# Designing a minibinder against a Saccharopolyspora nucleotidyltransferase domain-containing protein

Target sequence: MSLIGSLGAGTADEHSDIDLAWVVPDGTVAQCVERLPGLLGSVAEVASVRSSPEFQRSTVRRLIFARFRGVPLFWRLDLAIWAASRAFDETADVDNPDARGTEWSLPESAAMNAIGACKSVLRGQFENADGLLSRGFQRIGAPDPGGDWHDRFAELVRAVAERDPGLTELSREIVGLAAELR

Starting binder sequence: MSKSEKNYIKIILYEDGEVIIDVNPEINPDEVDEEYKKKVKELKEEAEKLLKELGIDKVKINFHLGDLEKLFKFAMKIILAFVKFNKELKK

Modelled complex:
């Protein structure tokens, strides 16, 4: 793995616990993505499925992030789907505008920053947690109160739910994580 | 230097049915005892058995368990679901 490539992915802030590379027959990537919610639902209740905008319309690769209910909130599935002829070709569709899709939901992305911050605190990575909280506030245009980690965290989660009421249940779960931290 | 917490499970499911599973926590080698080794062996054998029951002949599991037992069992549920789905695609 190239140092330059991995540093550009932002992986230092949101490491998954499960990385899956799913290599499928050429020409079937879109079909597999279409069937994916049902497939993941057979494993556990799905909390969210997010598709990276960079490859969202690609016929040869996809990058998808899934979370499940009933398991620790930190457990994230990072799913790379590859057409067999292009498997692990990191240059595939990188510079292809036709592969681009809809940008991330900013409130949802901020919620992910809050989860990542909790994970960083548990690992003793406090500078990383500060960065994730700051990025979350920037994404949703909300004032960062500064100061204590817990106060910043609580305000970010509150602001996320305010901006997107569809995230109220997720926000409640994230607040629960903070109650377990000292 | 083990601050990064590289506890993760990496999985590759190839279109021809080959499965590779890499469970790779960063652990202190001095903390690996016989009970740990026995648990690792049992989990690996159980996973290989489940995959072979689904017709997967090419299985490679690189296993360093650490605190990943519960996560690995969940990952196996994911793997088995994808393998079953792949079989349906071959119609």
């Amino acid at each position: 793995m190239s140092l330059i490539g991995s540093l550009g992915a932002g992986t230092a802030d949101e490491h998954s616990d499960i990385d899956l590379a799913w290599v499928v027959p050429d020409g079937t990537v879109a079909q597999c993505v279409e069937r994916l919610p049902g497939l993941l639902g057979s494993v556990a209740e799905v909390a969210s499925v997010r598709s990276s905008p960079e490859f969202q319309r690609s016929t040869v690769r996809r990058l998808i992030f899934a979370r499940f209910r009933g398991v620790p909130l930190f457990w994230r599935l990072d799913l790379a789907i590859w057409a067999a002829s292009r498997a692990f070709d990191e240059t595939a569709d990188v510079d292809n505008p036709d592969a681009r899709g809809t940008e991330w939901s900013l409130p949802e992305s901020a919620a992910m920053n809050a989860i990542g911050a909790c994970k960083s605190v548990l690992r003793g990575q406090f500078e990383n947690a500060d960065g994730l909280l700051s990025r979350g506030f920037q994404r949703i245009g909300a004032p960062d109160p500064g100061g204590d980690w817990h106060d910043r965290f609580a305000e970010l989660v509150r602001a996320v739910a305010e901006r997107d009421p569809g995230l109220t249940e997720l926000s409640r779960e994230i607040v629960g994580l903070a109650a377990e931290l000292r | 230097m083990s601050k990064s917490e590289k506890n993760y499970i990496k999985i590759i499911l190839y279109e021809d049915g080959e499965v590779i599973i890499d469970v790779n926590p960063e652990i202190n080698p001095d903390e690996v005892d016989e009970e740990y080794k026995k648990k690792v062996k049992e989990l690996k054998e159980e996973a290989e058995k489940l995959l072979k029951e689904l017709g997967i002949d090419k299985v490679k599991i690189n296993f360093h368990l650490g605190d990943l037992e519960k996560l690995f069992k969940f990952a196996m549920k994911i793997i088995l679901a994808f393998v079953k789905f792949n079989k349906e695609l071959k119609k």

All structures and binding effects here are computed, not measured, with each verdict reflecting how a structure prediction model rates the interface.

## The paired strand and flanking helices

What happens on changing the binder's glutamate 5 to aspartate and leucine 13 to isoleucine? Glu5, in the first helix, grazes target Arg123. Leu13, in the first strand, rests on target Leu20 and forms backbone hydrogen bonds with Ala21 and Val23.

The calculation favors the pair, which becomes the baseline. Asp5 forms a salt bridge with target Arg123, while Ile13 keeps the old contacts and adds target Trp22. Isoleucine's branched shape suits strands and may help, though the two replacements cannot be judged separately.

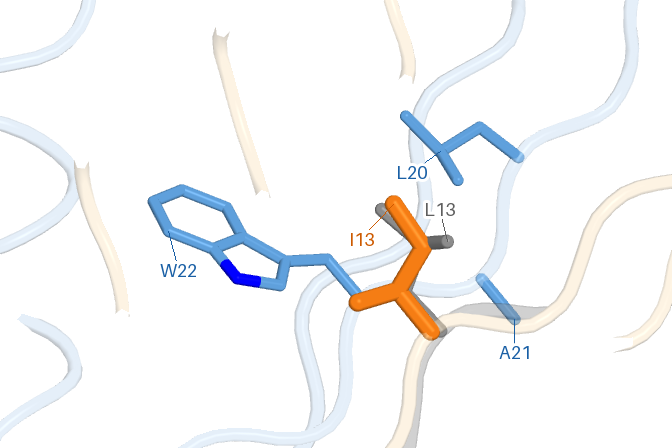
Leucine 13 to isoleucine beside target Leu20, Ala21 and Trp22, with the old side chain gray, the new one orange and target residues blue. Each close-up shows one of several predicted models, with close polar atoms joined by dashes; the description keeps to bonds found in a majority of the models.

How does the binder fare with lysine 70 to proline and asparagine 86 to serine? Both sit in the third helix, where Lys70 leans on target Trp75 and Asn86 hydrogen-bonds to target Trp22.

This round is disfavored, so the baseline stands. Both new residues keep those contacts, although binder Asp5 loses its packing against target Arg123. The local contacts offer no clear explanation.

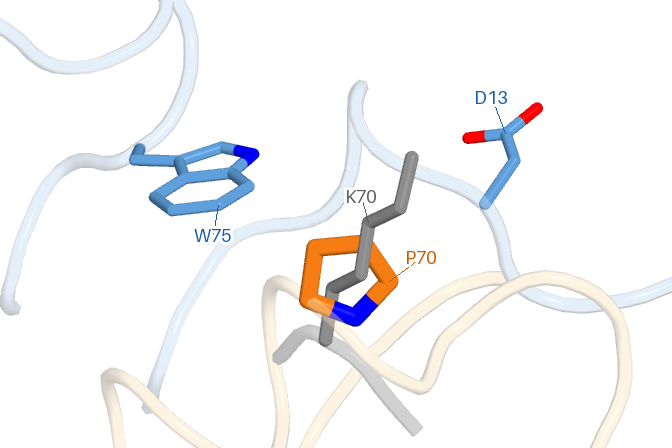
Lysine 70 to proline near target Asp13 and Trp75.

What about isoleucine 13 to phenylalanine, glutamate 15 to glycine and phenylalanine 74 to leucine? Ile13 touches target Leu20 and Trp22, and the loop residue Glu15 lies against target Val23, Val24, Pro25 and Ala84. Phe74, in the third helix, meets target Val43, Phe68, Val71 and Trp75.

The calculation strongly disfavors the set. Phe13 loses target Leu20, Gly15 keeps only a backbone hydrogen bond, and Leu74 reaches just Ile18 and Val71 on the target. Thinner packing at several sites is the likely cost.

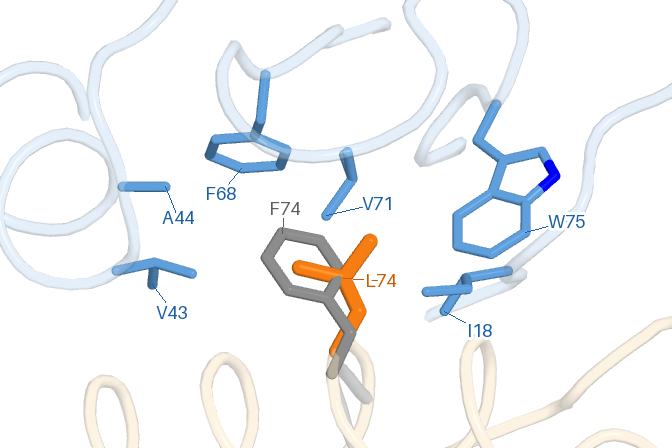
Phenylalanine 74 to leucine among target Ile18, Val43, Phe68, Val71 and Trp75.

What if phenylalanine 74 to leucine comes with tyrosine 14 to methionine? Phe74 occupies the hydrophobic patch just described, and the strand residue Tyr14 contacts target Val23 and Phe88.

This too is strongly disfavored. The binder shifts, Met14 loses target Phe88, and Leu74 touches only target Ile18 and Trp75. Broad aromatic rings probably cover these surfaces better, but neither replacement is tested alone.

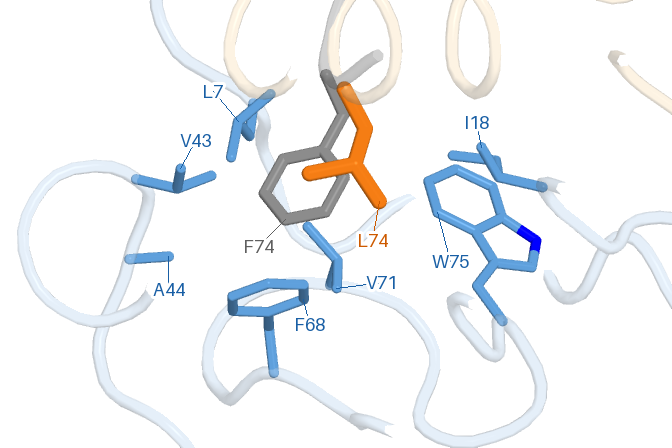
Phenylalanine 74 to leucine, with target Leu7, Ile18, Val43, Phe68, Val71 and Trp75.

How does the first helix take lysine 3 to arginine and aspartate 5 to tyrosine? Lys3 has no lasting target contact, while Asp5 pairs with target Arg123.

The calculation disfavors the change. Arg3 only brushes target Arg123, and Tyr5 lies against it with a backbone hydrogen bond. These contacts may not make up for the lost charge pairing in this baseline.

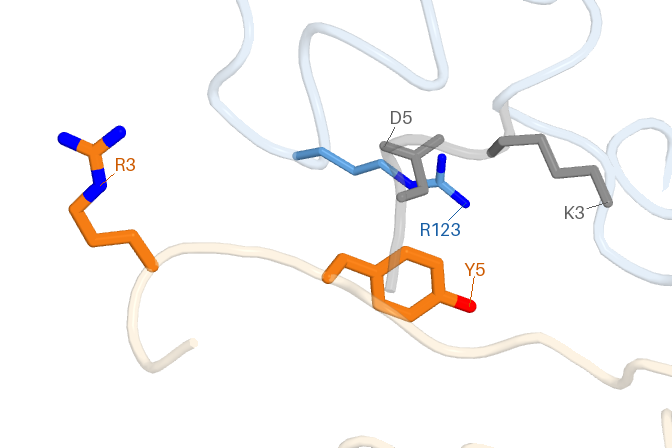
Aspartate 5 to tyrosine and lysine 3 to arginine near target Arg123, with the old binder overlaid on the new pose.

What follows from glutamate 15 to proline, glutamate 45 to lysine and asparagine 86 to serine? Glu15 has its loop contacts and a backbone hydrogen bond to target Val23. Glu45 has no steady partner on the target, and Asn86 bonds to target Trp22.

Together they are strongly disfavored. Pro15 still touches target Val23, Val24 and Pro25, but loses Ala84 and the backbone bond. Lys45 stays uninvolved and Ser86 keeps the bond to target Trp22, so the size of the penalty is hard to explain from contacts.

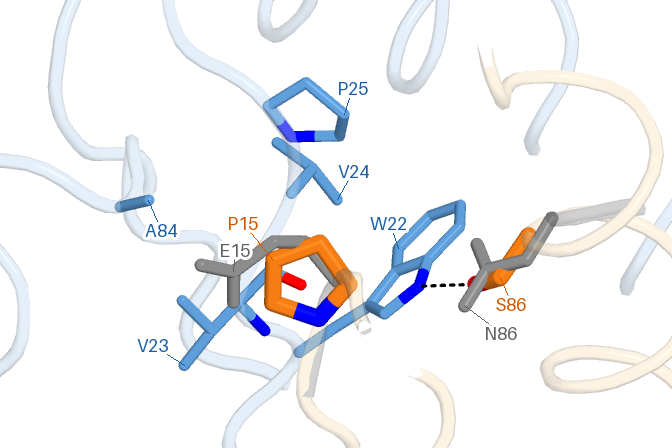
Glutamate 15 to proline and asparagine 86 to serine, with target Trp22, Val23, Val24, Pro25 and Ala84.

## Packing along the first strand and third helix

What is the effect of isoleucine 12 to glutamine and leucine 71 to isoleucine? Ile12 sits against target Ala21 and Phe88, and Leu71 against target Asp17, Ile18 and Trp75.

The calculation strongly disfavors this round. Gln12 loses target Ala21, while Ile71 trades target Asp17 for Ser16. Placing a polar amide on a nonpolar surface is one plausible cause.

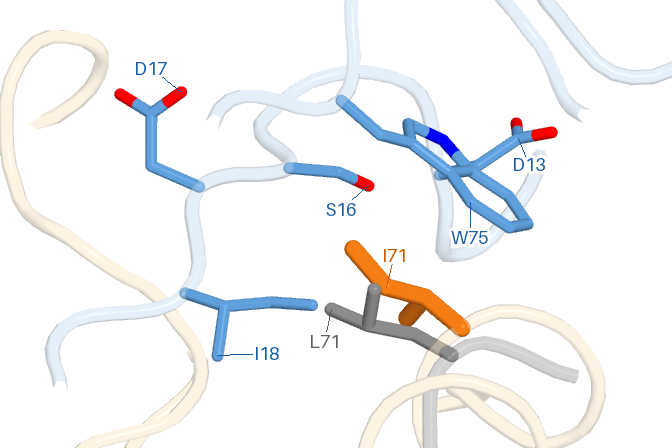
Leucine 71 to isoleucine beside target Ser16, Asp17, Ile18 and Trp75.

How do leucine 68 to phenylalanine and alanine 75 to leucine fare? Leu68, in a loop, makes no consistent target contact, and Ala75 lies against target Ile18.

The pair is heavily disfavored. Phe68 reaches target Asp13 and Glu14, and Leu75 stays on Ile18. However, the binder moves, parting its Ile9 backbone from target Asp17 and its Lys70 from target Trp75. The added bulk may push it out of position.

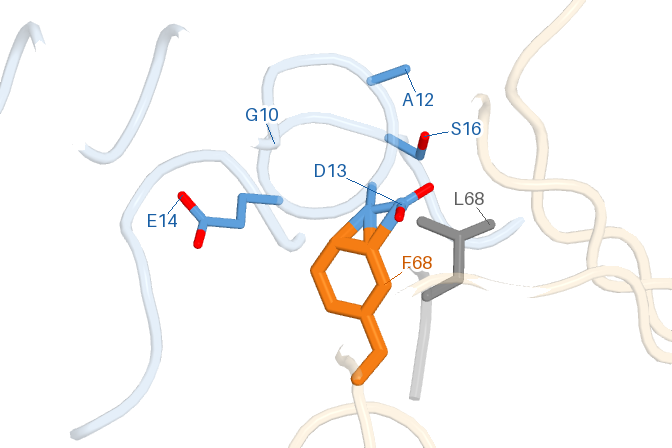
Leucine 68 to phenylalanine near target Asp13, Glu14 and Ser16.

What comes of isoleucine 11 to alanine and phenylalanine 74 to valine? Ile11 covers target Leu20 while its backbone pairs with Asp19 and Ala21. Phe74 spans the target patch that includes Val43 and Trp75.

The calculation strongly disfavors these smaller residues. Ala11 keeps the backbone bonds, but both it and binder Ile13 lose target Leu20, and Val74 merely skims target Ile18 and Val43. Strand pairing apparently needs hydrophobic packing around it.

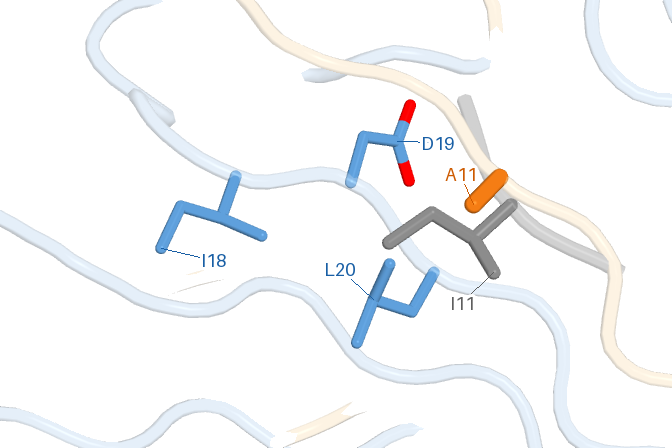
Isoleucine 11 to alanine opposite target Ile18, Asp19 and Leu20.

And methionine 1 to aspartate with isoleucine 11 to histidine? Met1 has no stable target contact, whereas Ile11 rests on target Leu20.

Again the result is strongly disfavored. Asp1 forms a salt bridge with target Arg50 and touches Met112, and His11 retains the old contacts. The binder shifts, and its Glu15 loses packing against target Val23 and Ala84. Histidine may be too polar here, or the new terminal attraction may draw the binder askew.

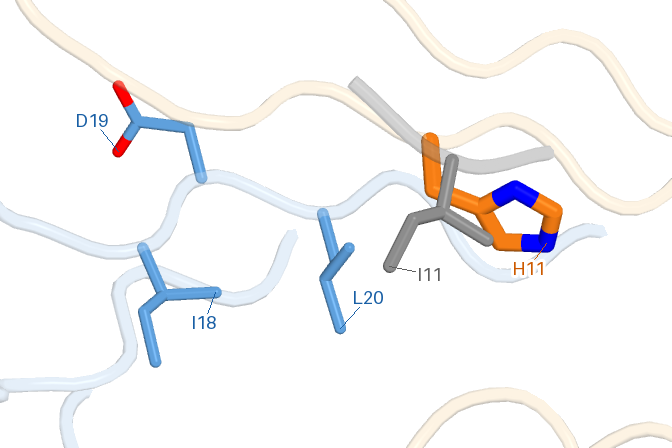
Isoleucine 11 to histidine opposite target Ile18, Asp19 and Leu20.

What happens with isoleucine 13 to methionine, glutamate 15 to lysine and phenylalanine 85 to isoleucine? Ile13 meets target Leu20 and Trp22, and Glu15 meets target Val23 through Pro25 and Ala84. Phe85 lies on target Trp22, Arg35 and Leu39.

The calculation disfavors this by a wide margin. In an altered pose, Met13 loses target Trp22, Lys15 loses packing with target Val23 and Val24, and Ile85 loses target Arg35. A new salt bridge from binder Glu88 to that arginine seems too little compensation.

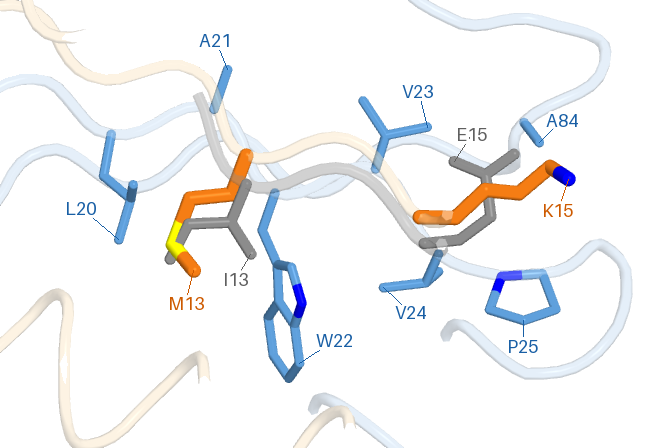
Glutamate 15 to lysine and isoleucine 13 to methionine along target Leu20 through Pro25 and Ala84.

How about methionine 1 to tyrosine, isoleucine 9 to tyrosine and leucine 89 to glutamine? Met1 has no regular partner, Ile9 pairs its backbone with target Asp17 and Asp19, and Leu89 grazes target Gln31 and Cys32.

This set is strongly disfavored, leaving the first round's design as the baseline. Tyr1 finds target Leu63, and Gln89 remains peripheral. Tyr9 gains target Ile18 but loses the Asp17 bond as the binder shifts, which suggests that disturbed strand pairing contributes.

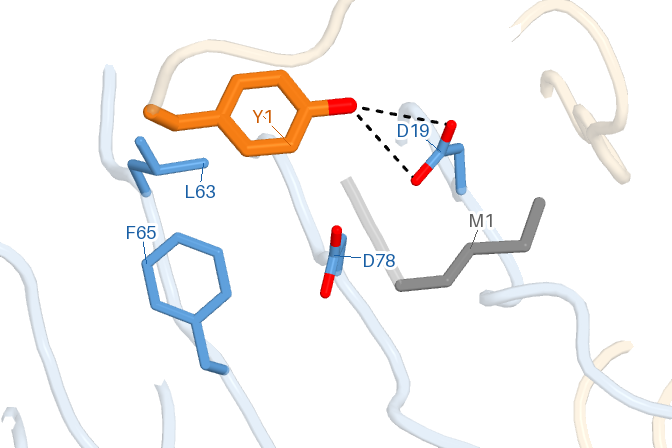
Methionine 1 to tyrosine near target Asp19, Leu63, Phe65 and Asp78, with the old binder overlaid on the new pose.

## The rim and the helical faces

What results from glutamate 15 to proline, phenylalanine 63 to methionine and lysine 70 to proline? Glu15 bonds to target Val23 and packs around it, Phe63 has no steady target contact, and Lys70 touches target Trp75.

The calculation favors this combination, and all three replacements enter the baseline. Pro15 lies on target Val23, Val24 and Pro25 without the backbone bond, Pro70 keeps target Trp75, and Met63 stays off the interface. Binder Asp5 loosens from target Arg123.

The contacts do not explain the gain, though proline's stiffness or altered internal packing might. Each proline appears earlier in a disfavored round alongside asparagine 86 to serine, which casts suspicion on that serine without isolating it.

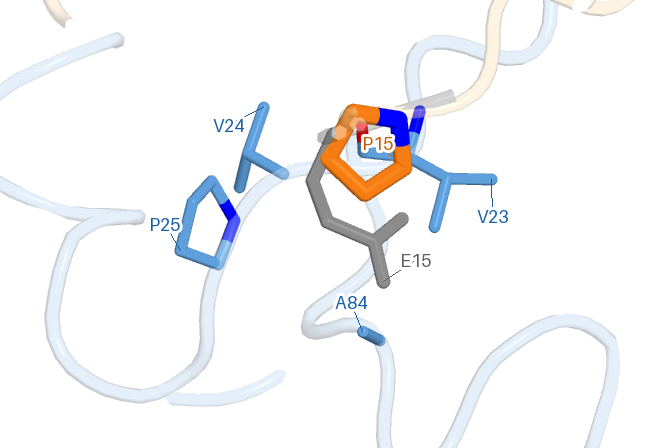
Glutamate 15 to proline against target Val23, Val24, Pro25 and Ala84.

What do serine 4 to glutamate, lysine 6 to glutamate and proline 70 to serine do? Ser4 brushes target Arg123, Lys6 has no lasting contact, and Pro70 rests on target Trp75.

The calculation has no clear preference, so the baseline stays. Glu4 has no steady partner, Glu6 skims target His15, Ser16 and Arg123, and Ser70 keeps target Trp75. Position 70 does not seem to require proline.

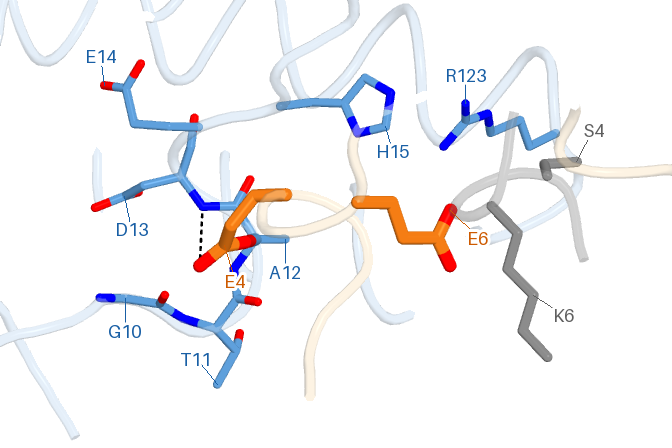
Serine 4 to glutamate and lysine 6 to glutamate near target Gly10 through His15 and Arg123, with the old binder overlaid on the new pose.

What about serine 4 to methionine, aspartate 5 to lysine and glutamate 26 to leucine? Ser4 and Asp5 only graze target Arg123 in this baseline, and Glu26 is off the interface.

The round is neither favored nor disfavored, and is not kept. Met4 lightly touches target Glu14, while Lys5 and Leu26 make no stable contact. Tolerance of the charge reversal suggests that this baseline does not depend on the earlier salt bridge.

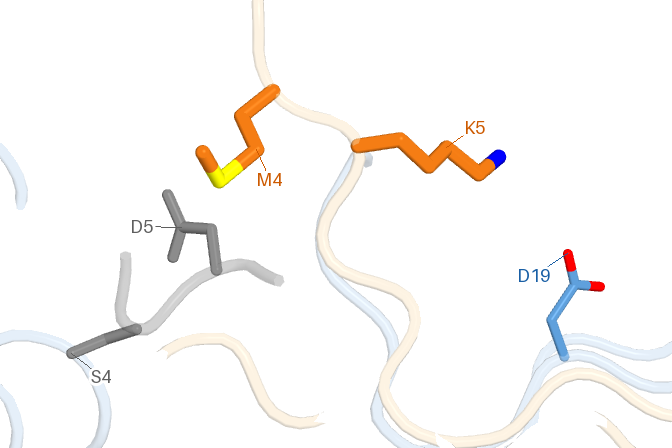
Aspartate 5 to lysine and serine 4 to methionine with target Asp19, the old binder overlaid on the new pose.

How does the binder respond to methionine 1 to alanine, glutamate 26 to glutamine and phenylalanine 82 to asparagine? Met1 and Glu26 lack steady contacts, while Phe82 nestles among target Leu20, Trp22, Leu36, Leu39, Leu40 and Leu79.

The calculation rates it about level with the baseline, which is retained. Asn82 hydrogen-bonds to target Trp22 and touches Leu39, Ala1 grazes the target, and Gln26 stays clear. Binder Asn86 and Leu89 add packing on target Trp22 and Gln31 respectively, although binder Ile13 loses that tryptophan. The new contacts may offset the lost hydrophobic burial.

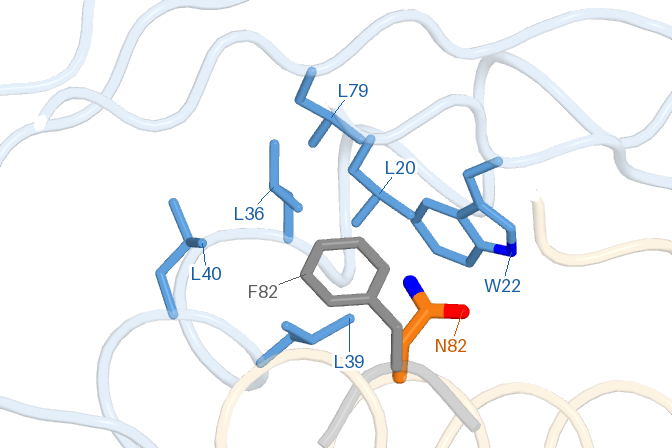
Phenylalanine 82 to asparagine among target Leu20, Trp22, Leu36, Leu39, Leu40 and Leu79.

What follows from serine 2 to asparagine and asparagine 7 to lysine? Ser2 has no regular target partner, and Asn7 just reaches target Asp17.

The calculation is essentially indifferent, and neither is carried forward. Asn2 remains free, while Lys7 lies against target Asp19. That contact may be too exposed to add much predicted affinity.

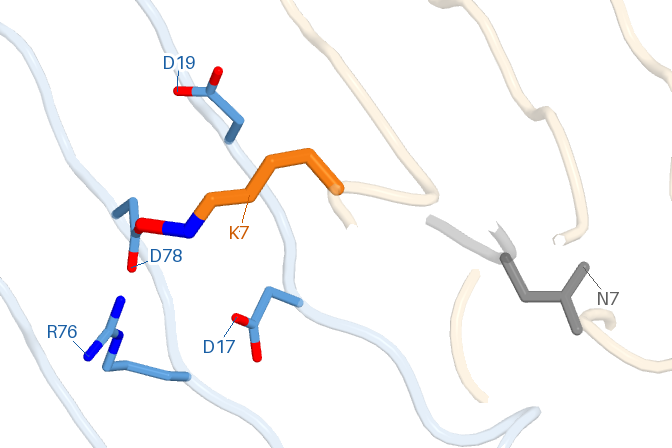
Asparagine 7 to lysine near target Asp17, Asp19, Arg76 and Asp78, with the old binder overlaid on the new pose.

What comes of lysine 6 to arginine and alanine 81 to serine? Lys6 has no settled contact, and Ala81 skims target Leu39, Ser42 and Val43.

Neither version is clearly favored, so the baseline holds. Arg6 brushes target His15, Ser16 and Gln125, and Ser81 hydrogen-bonds to target Ser42 and the Leu39 backbone. These bonds may simply replace ones made with water.

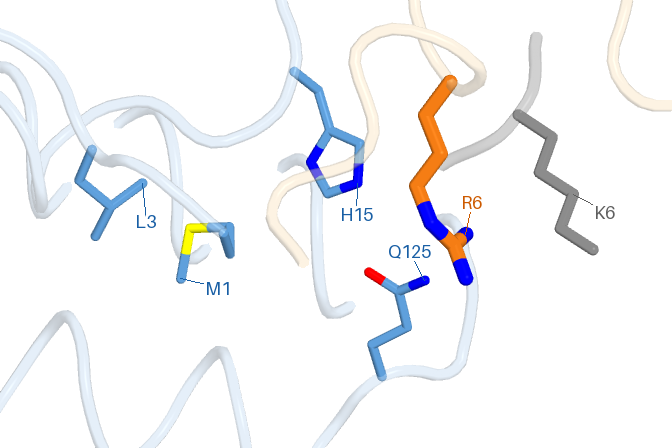
Lysine 6 to arginine near target Met1, Leu3, His15 and Gln125.

## The whole interface

The best design carries glutamate 5 to aspartate, leucine 13 to isoleucine, glutamate 15 to proline, phenylalanine 63 to methionine and lysine 70 to proline. The calculation strongly favors it over the start and predicts its interface with confidence.

Final binder sequence: MSKSDKNYIKIIIYPDGEVIIDVNPEINPDEVDEEYKKKVKELKEEAEKLLKELGIDKVKINMHLGDLEPLFKFAMKIILAFVKFNKELKK

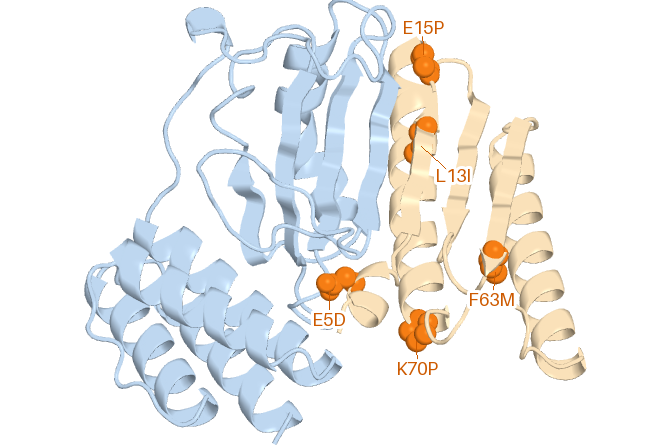
The final complex, with the target pale blue, the binder pale orange and side chains that differ from the start as orange spheres.

The predictions favor a binder strand whose backbone pairs with target Asp17, Asp19, Ala21 and Val23, supported by nonpolar side chains on both faces. Binder Ile11 and Ile13 cover target Leu20, while binder Ile12 and Tyr14 meet target Phe88. Proline can follow at position 15, though its outcome depends on the accompanying replacements.

On the binder's third helix, they favor aromatic Phe74 against target Val43, Phe68, Val71 and Trp75, with Leu71 and small Ala75 beside target Ile18. Binder Phe85 and Asn86 appear worth keeping near target Trp22. Binder Phe82 fills a leucine-rich pocket, yet asparagine is tolerated there, and position 70 and much of the first helix also accept varied residues.

Because every round combines replacements, these preferences are inferences. The predictions argue against shrinking binder position 74, putting small or polar residues in the strand's hydrophobic core, adding bulk at positions 68 and 75 together, or gaining rim contacts at the expense of the central pairing and packing.